Designing a nanobody against the serine-protein kinase RsbW

The target, RsbW from Bacillota: MCDPLIQLIVPADQSMMLVIRLATAGALARAQLTVDAIDDLKMAVEEACTLMISQECPPTKLYLEFFRRESAMDIHVHGEPGAVCVCGMDEGELDVVCAILNALSDAAEIDFADGRIRNILLTKDLSR

The starting nanobody: EVQLVESGGGLVQAGGSLRLSCVASGILVRLQNFAWYRQPPGNERDWVATIYHDLKLDADSVKGRFTVSRDNAKNTLYLQMNSLEPEDTATYYCWDLHLRIWGQGTLVTVSS

Modelled complex:
């Protein structure tokens, strides 16, 4: 089992966005990334968190985990399940967010099931 | 109070071009991120293109043929559509990404 470089656990609430921004900036500053890549990834993490919080049945907590691999940084954003939800997101909205996250990182994967987003994985290749 | 109003739709021959407009009120286009969607007759609404800060993204179905832009002076979004095909026939909607507000739509018909 790989330990994250940094794990952040916060209430899934927009009031926590400043904490998320600062922790993300700190975690990314430790990587071999350009300023532009750091800015893009910060935007990607903020967008991912906003999407998770804005869902019809949002999670109660968000977990942000930053993993350093030999040649990449992986960022997991996932939520602790909340109340059962019977309505789902419009899939067209997922296409837009997925396109944005992929443009701001090297790869983005959205785990969508039971009408909700459970996990977002962002990957950034480390520069040479 | 926030409104998005699309216009510029109409009938165009295959291979032609058309520019759609989306006039915003109650918000500044410069400060918002937007997407264009389309709903072909009898089908679901599909993503077409997005402007997110300085990024311009398009769906594979329209790759390289459609370009989204902002005109901050007119508080308007544009969708420039080139090399139109009959499959591009749809009602086109603009959408504010963060406020989740739709316009009323404008119909584009591409004849063969």
């Amino acid at each position: 089992m790989c330990d994250p470089l940094i794990q952040l656990i916060v209430p899934a609430d927009q009031s926590m966005m400043l904490v998320i921004r600062l922790a993300t900036a700190g975690a990314l500053a430790r990587a071999q990334l350009t300023v532009d890549a750091i800015d893009d990834l910060k935007m990607a993490v903020e967008e991912a968190c906003t999407l998770m919080i804005s869902q019809e049945c949002p999670p109660t907590k968000l977990y942000l985990e930053f993993f350093r691999r030999e040649s990449a940084m992986d960022i997991h954003v996932h939520g602790e399940p909340g109340a059962v939800c019977v309505c789902g997101m419009d899939e067209g909205e997922l296409d837009v967010v997925c396109a944005i996250l992929n443009a701001l990182s090297d790869a983005a994967e959205i785990d969508f099931a039971d009408g909700r987003i459970r996990n977002i994985l962002l990957t950034k290749d480390l520069s040479r | 109070e926030v409104q998005l109003v699309e216009s510029g739709g109409g009938l165009v021959q295959a291979g032609g071009s058309l520019r759609l407009s989306c006039v915003a009120s109650g918000i500044l286009v410069r400060l918002q991120n937007f997407a264009w969607y389309r709903q072909p007759p009898g089908n679901e609404r599909d993503w077409v293109a997005t402007i997110y800060h300085d990024l311009k993204l398009d769906a594979d179905s329209v790759k390289g043929r459609f370009t989204v832009s902002r005109d901050n002076a007119k508080n308007t979004l544009y969708l420039q559509m080139n090399s139109l095909e009959p499959e591009d026939t749809a009602t086109y909607y603009c959408w504010d990404l963060h406020l989740r507000i739709w316009g009323q739509g404008t119909l584009v018909t591409v004849s063969s």

Residues are numbered sequentially along each chain, without an antibody numbering scheme. All structures and binding effects here are computed predictions; none is measured.

The site is mostly helical. It includes a hydrophobic patch formed by target V96, A99, I100, A103 and L104, which the binder covers with framework W47, CDR2 residues T50, L55 and L57, and CDR3 residue L97. Binder Y52 hydrogen-bonds to target E47 and rests against I100, while binder H53 meets target M43. Binder Y37 hydrogen-bonds to the backbone of target G92, and binder W95 lies against target E93. Each trial changes the current lead, initially the starting nanobody.

Trial 1. Does Y52R+L97T compromise binding relative to the current lead?

Prediction: Yes, severely. In the lead, CDR2's Y52 contacts target E47 and I100, and CDR3's L97 rests on target V96. The variant has no reliable bound structure to inspect. Arginine could pair with a glutamate, but giving up both an aromatic ring and a leucine may sacrifice too much hydrophobic contact.

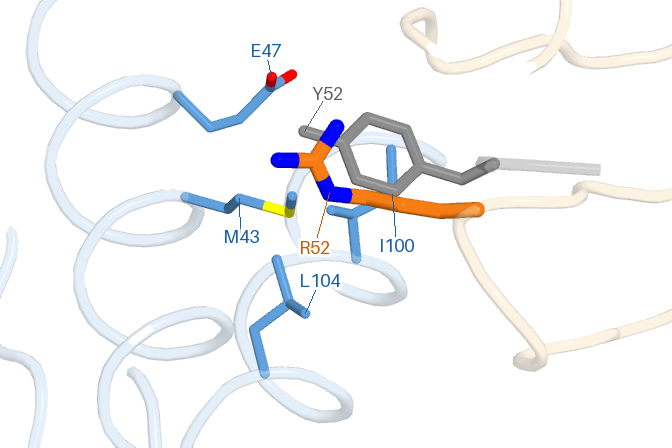
Y52R near target M43, E47, I100 and L104, with the old side chain gray, the new one orange and target residues blue. The close-ups each come from a single predicted structure, whose polar contacts are dashed; a bond that most other predictions lack is treated as absent in the text.

Trial 2. Suppose Y52S+L57I were present. Would the nanobody become a poorer binder?

Prediction: Yes, a poorer one. Serine still touches target I100 but loses the tyrosine's hydrogen bond and packing with E47. Isoleucine, also in CDR2, keeps target A99 and I100 but lets go of A103. Binder N33 picks up a hydrogen bond to target E47, and binder A35 and T50 reach target V96, apparently without making up the loss.

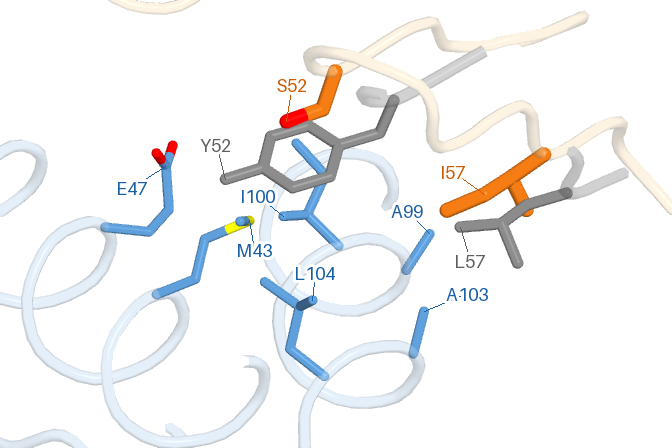
Y52S and L57I near target M43, E47, A99, I100, A103 and L104.

Trial 3. Is L55P+L97F an upgrade?

Prediction: No, a major downgrade. The leucines sit against target L104 and V96 respectively, and with both replaced the complex cannot be modelled with confidence. Proline may distort CDR2, or phenylalanine may be too bulky beside target V96.

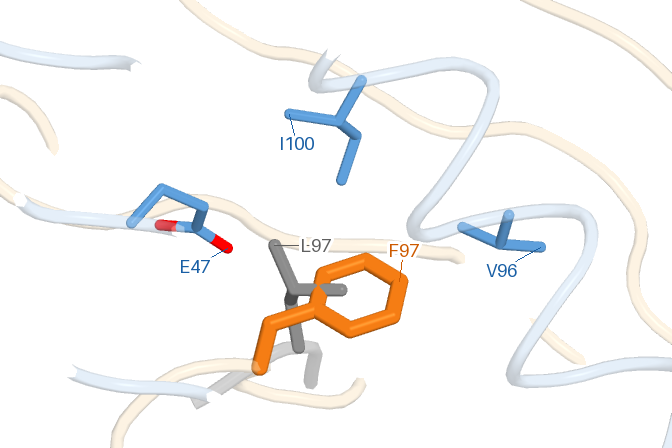
L97F near target E47, V96 and I100.

Trial 4. Would you expect R30E+Q32R to help the binder engage the target?

Prediction: Yes, it should help. Neither CDR1 position holds a steady contact with the target, before or after. Binder Y52 gains packing against target M43, so an indirect effect is possible, but the contacts offer no clear explanation. Both changes enter the current lead.

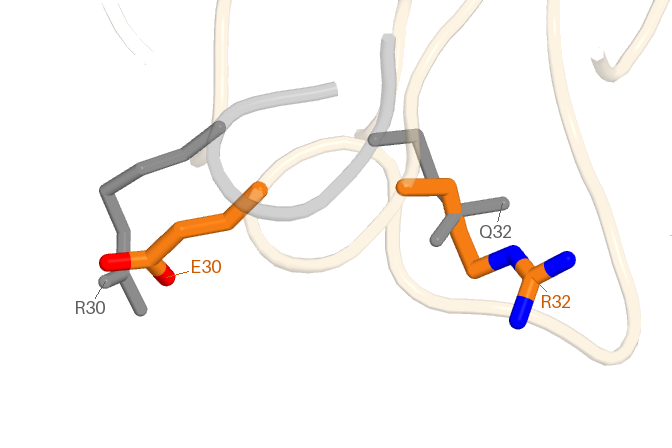
R30E and Q32R, with no target residue close enough to be drawn.

Trial 5. Does T50Y+L55Y compromise binding?

Prediction: Yes, badly. In the lead's CDR2, T50 lies against target I100, and L55 against target A103 and L104. The variant finds no dependable placement, perhaps because large rings crowd a surface that the smaller side chains already cover.

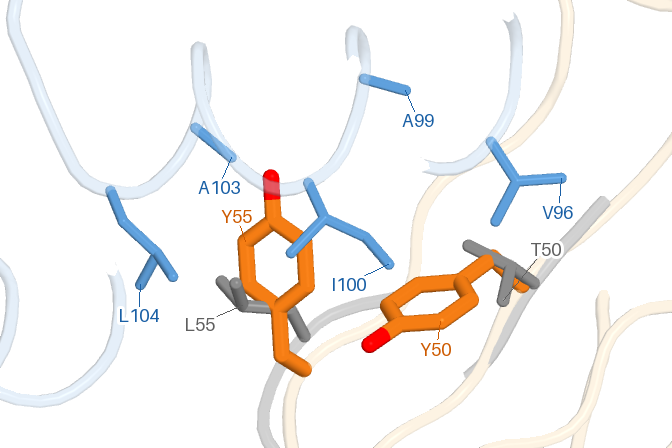
T50Y and L55Y, laid onto the earlier design's pose, near target V96, A99, I100, A103 and L104.

Trial 6. Suppose A35L+Y52E were present. Would binding be poorer?

Prediction: Yes, far poorer. CDR1's A35 only grazes target V96, whereas Y52 spans target M43, E47 and I100. No trustworthy complex emerges. Glutamate would remove the ring and bring a negative charge toward target E47, a plausible cause, although leucine could also overfill its space.

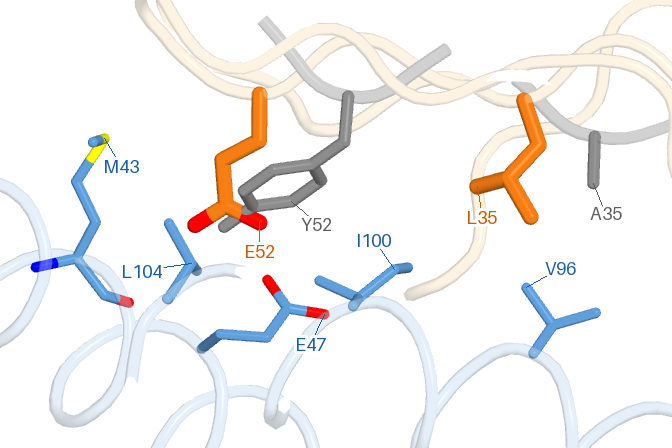
A35L and Y52E near target M43, E47, V96, I100 and L104.

Trial 7. Is H53S+L97V an upgrade?

Prediction: No, a downgrade. CDR2's H53 packs against target M43, which serine only brushes. Binder L97 now covers target V96 and I100, while valine makes just glancing contact with V96 and E47. Both side chains shrink, and either loss of packing could be responsible.

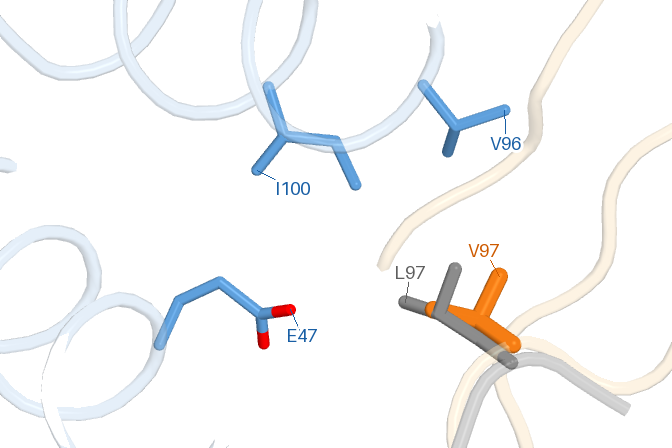
L97V near target E47, V96 and I100.

Trial 8. Would you expect E30R+D54E to help engagement?

Prediction: No, engagement seems unaffected. Neither position 30 in CDR1 nor position 54 in CDR2 touches the target consistently in either form. Restoring R30 at no evident cost hints that Q32R mattered more in trial 4, though D54E clouds the comparison. The lead stays as it is.

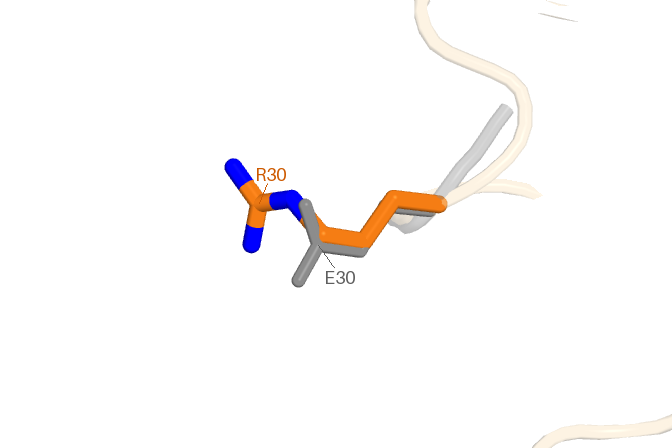
E30R, with no target residue near enough to appear.

Trial 9. Does F34L+L97V compromise binding?

Prediction: No, it improves it. Position 34 in CDR1 has no lasting target contact either way, and valine keeps target V96 while giving up I100. Elsewhere, binder N33 gains a hydrogen bond to target E47, binder Y52 reaches target L104, and binder H98 reaches target L51. Binder Y37 and W47 lose packing on target G92 and D95 respectively.

The binder may be settling into a slightly different fit. Since L97V also appears in the unfavorable trial 7, its partner seems to matter, and neither change can take sole credit. Both join the current lead.

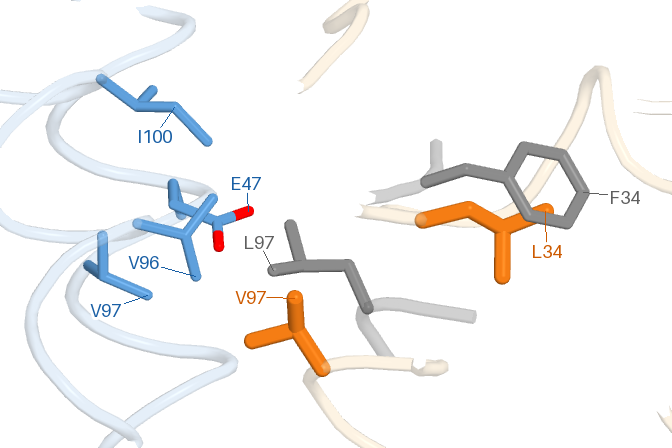
F34L and L97V near target E47, V96, V97 and I100.

Trial 10. Suppose N33D+H98R were present. Would this be a poorer binder?

Prediction: Yes, much poorer. Aspartate replaces CDR1's hydrogen bond to target E47 with a nearby like charge. In CDR3, H98 hydrogen-bonds to target E47 and S54 and packs against both, along with target T50 and L51. Arginine forms a salt bridge with target E47 but keeps packing only on target T50. Binder R100 also loses its salt bridge to target E56. Repulsion and a looser fit probably outweigh the new ion pair.

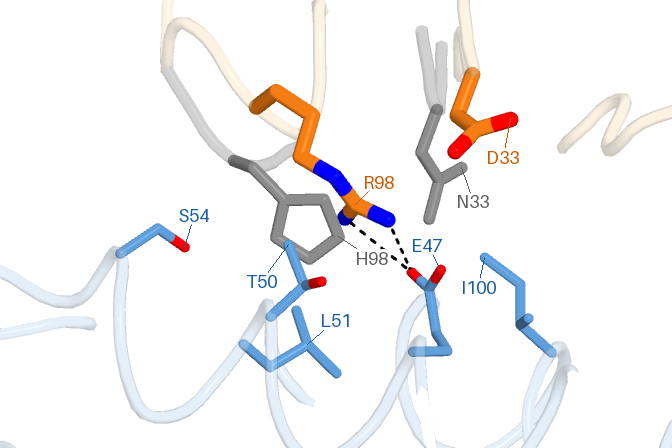
N33D and H98R near target E47, T50, L51, S54 and I100.

Trial 11. Is Y52N+R100Y an upgrade?

Prediction: No, a steep downgrade. The lead's Y52 hydrogen-bonds to target E47 and the M43 backbone, and packs against E47, I100 and L104. CDR3's R100 forms salt bridges with target E56 and E93. The variant's placement is uncertain, but asparagine is probably too short to do the tyrosine's job, and a neutral residue at 100 cannot form salt bridges.

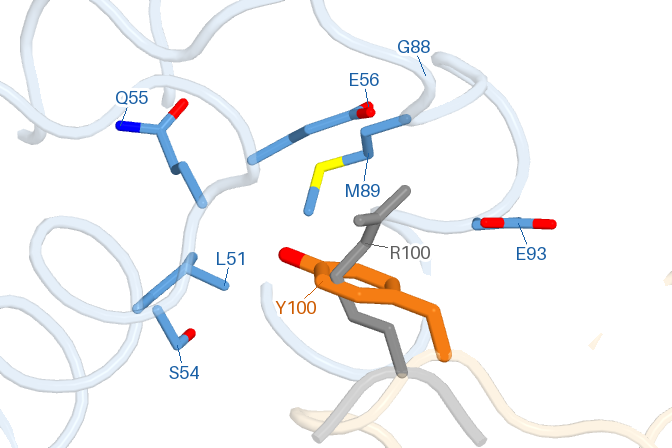
R100Y near target L51, S54, Q55, E56, G88, M89 and E93.

Trial 12. Would you expect V97M+R100S to help engagement?

Prediction: No, it should hinder it greatly. Methionine keeps target V96 and adds I100, but serine falls out of contact, abandoning the salt bridges to target E56 and E93. Binder A35, T50 and H98 also lose packing on target V96, I100 and E47 respectively. The missing charge is a likely cost, and the longer methionine may unsettle its neighbors.

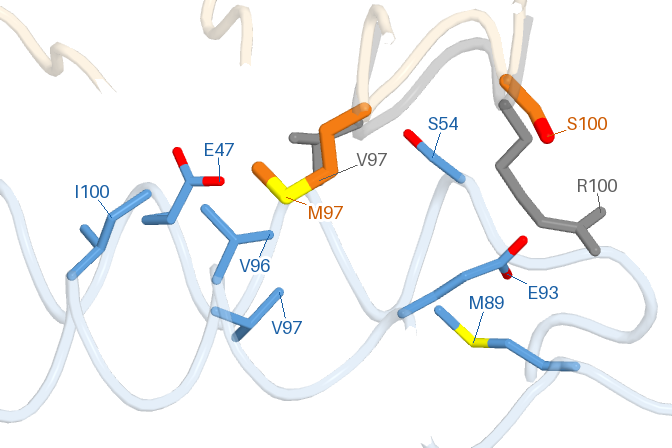
V97M and R100S near target E47, S54, M89, E93, V96, V97 and I100.

Trial 13. Does V97D+R100F compromise binding?

Prediction: Yes, severely. No convincing bound arrangement is found. Aspartate would put a charge where valine meets hydrophobic target V96, and phenylalanine would remove the positive partner of target E56 and E93. Either mismatch could account for the result.

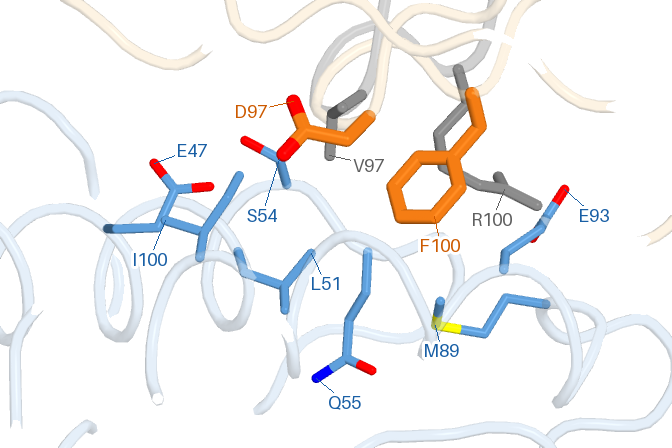
V97D and R100F near target E47, L51, S54, Q55, M89, E93 and I100.

Trial 14. Suppose Y52F+V97A were present. Would binding be poorer?

Prediction: Yes, poorer. Phenylalanine preserves packing against target E47, I100 and L104 but, lacking the hydroxyl, loses the hydrogen bonds to E47 and M43. Alanine leaves target V96 and only skims L51. Binder H98 also parts from target S54, despite some added packing elsewhere. The ring alone seems able to supply the packing at 52, but the cost cannot be divided between the two changes.

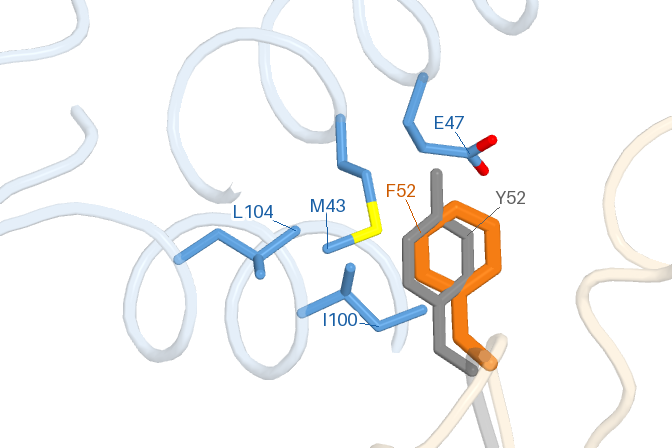
Y52F near target M43, E47, I100 and L104.

Trial 15. Is D54T+V97L an upgrade?

Prediction: No, a downgrade. Position 54 still has no steady target contact. Leucine trades valine's packing on target V96 for faint contacts with target E47, V96, V97 and I100. Binder N33 loses its hydrogen bond to target E47, and binder A35 and T50 lose packing on target V96 and I100. This suggests that valine fits this lead better, though D54T could act indirectly.

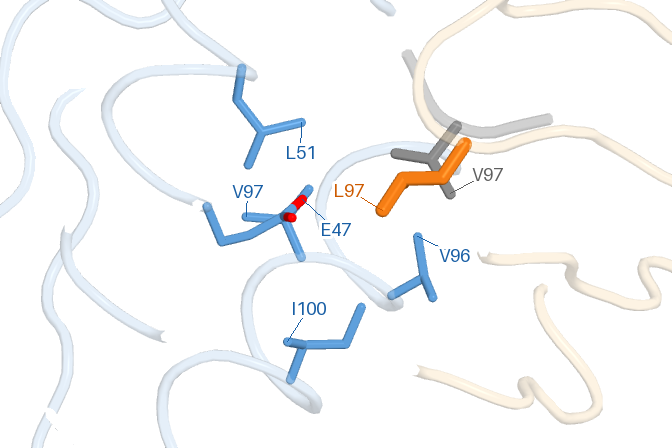
V97L near target E47, L51, V96, V97 and I100.

Trial 16. Would you expect L55S+W95F to help engagement?

Prediction: No, it should hinder it. Serine gives up the leucine's hold on target A103 and L104, while phenylalanine in CDR3 still lies against target E93. Binder R100 gains a hydrogen bond to the target G88 backbone, but binder Y52 and H98 lose theirs to target E47 and S54 respectively. Uncovering the hydrophobic patch is the more visible liability, though neither change is tested alone.

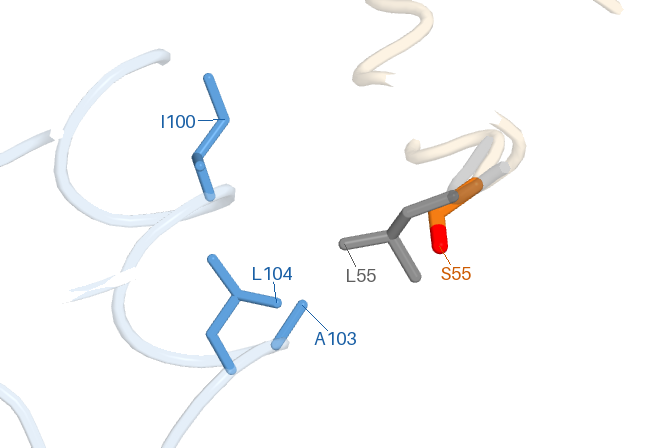
L55S near target I100, A103 and L104.

Trial 17. Does Y52N+R100L compromise binding?

Prediction: Yes, heavily. As in trial 11, the complex cannot be placed reliably. The binder gives up both the ring that bridges target E47 and I100 and the charge facing target E56 and E93. Leucine at 100 offers no more rescue than tyrosine did.

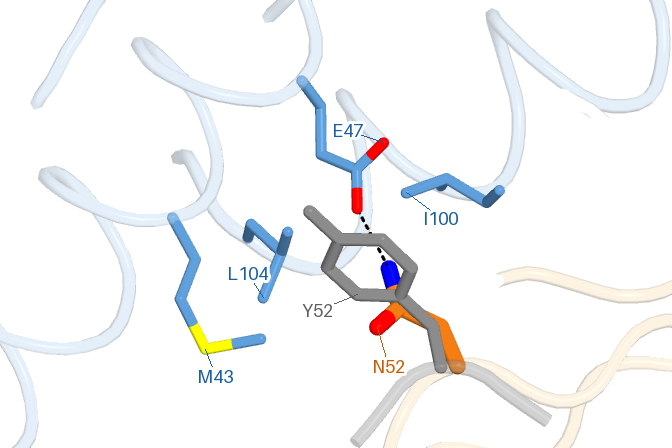
Y52N near target M43, E47, I100 and L104.

Trial 18. Suppose E30R+N33D were present. Would the nanobody become a poorer binder?

Prediction: Yes, a far poorer one. Position 30 remains out of steady contact, while aspartate again swaps a hydrogen bond to target E47 for a like charge beside it. Binder A35, T50 and H98 lose packing on target V96, I100 and L51 respectively. E30R appears tolerated in trial 8, and N33D is shared with trial 10, so repulsion from target E47 is the likeliest cause.

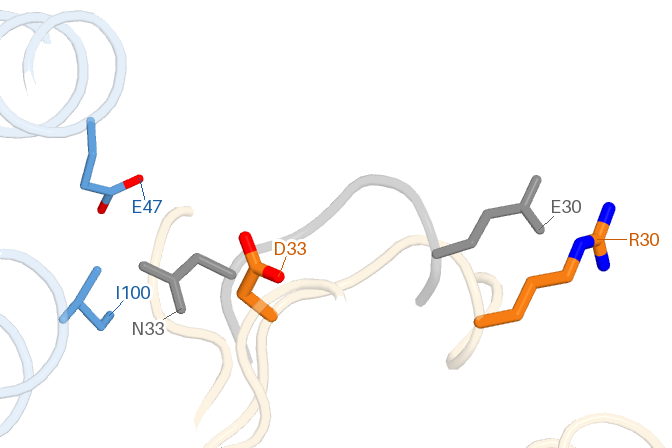
E30R and N33D near target E47 and I100.

The best design overall comes from trial 9 and carries R30E+Q32R+F34L+L97V. It is predicted to bind far better than the start, and its interface is modelled with confidence. Only V97 among these changes steadily touches the target, so part of the gain is probably indirect.

The final sequence: EVQLVESGGGLVQAGGSLRLSCVASGILVELRNLAWYRQPPGNERDWVATIYHDLKLDADSVKGRFTVSRDNAKNTLYLQMNSLEPEDTATYYCWDVHLRIWGQGTLVTVSS

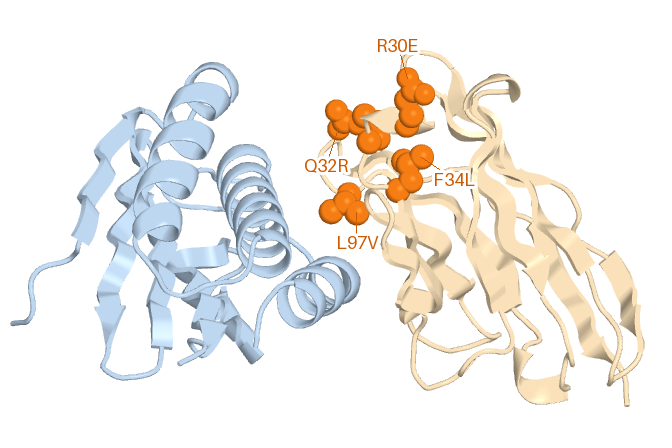
The whole final complex, with the target pale blue, the binder pale orange and side chains that differ from the start as orange spheres.

What does this target want from a binder? Around target E47, the predictions favor neutral hydrogen-bonding side chains: asparagine at binder position 33, tyrosine at 52 and histidine at 98, the last two also supplying broad packing. Target E56 and E93 favor a long, positive side chain, arginine at binder 100. The hydrophobic patch from target V96 to L104 is best served by the binder's compact A35, T50 and V97, leucines at 55 and 57, and W47. Binder Y37, H53 and W95 complete the interface at target G92, M43 and E93.

Because the changes come in pairs, these preferences are inferences. The predictions weigh against placing an acid near target E47, replacing binder Y52, removing the charge of binder R100, and putting bulky rings or small polar residues in place of the binder's aliphatic side chains over the hydrophobic patch.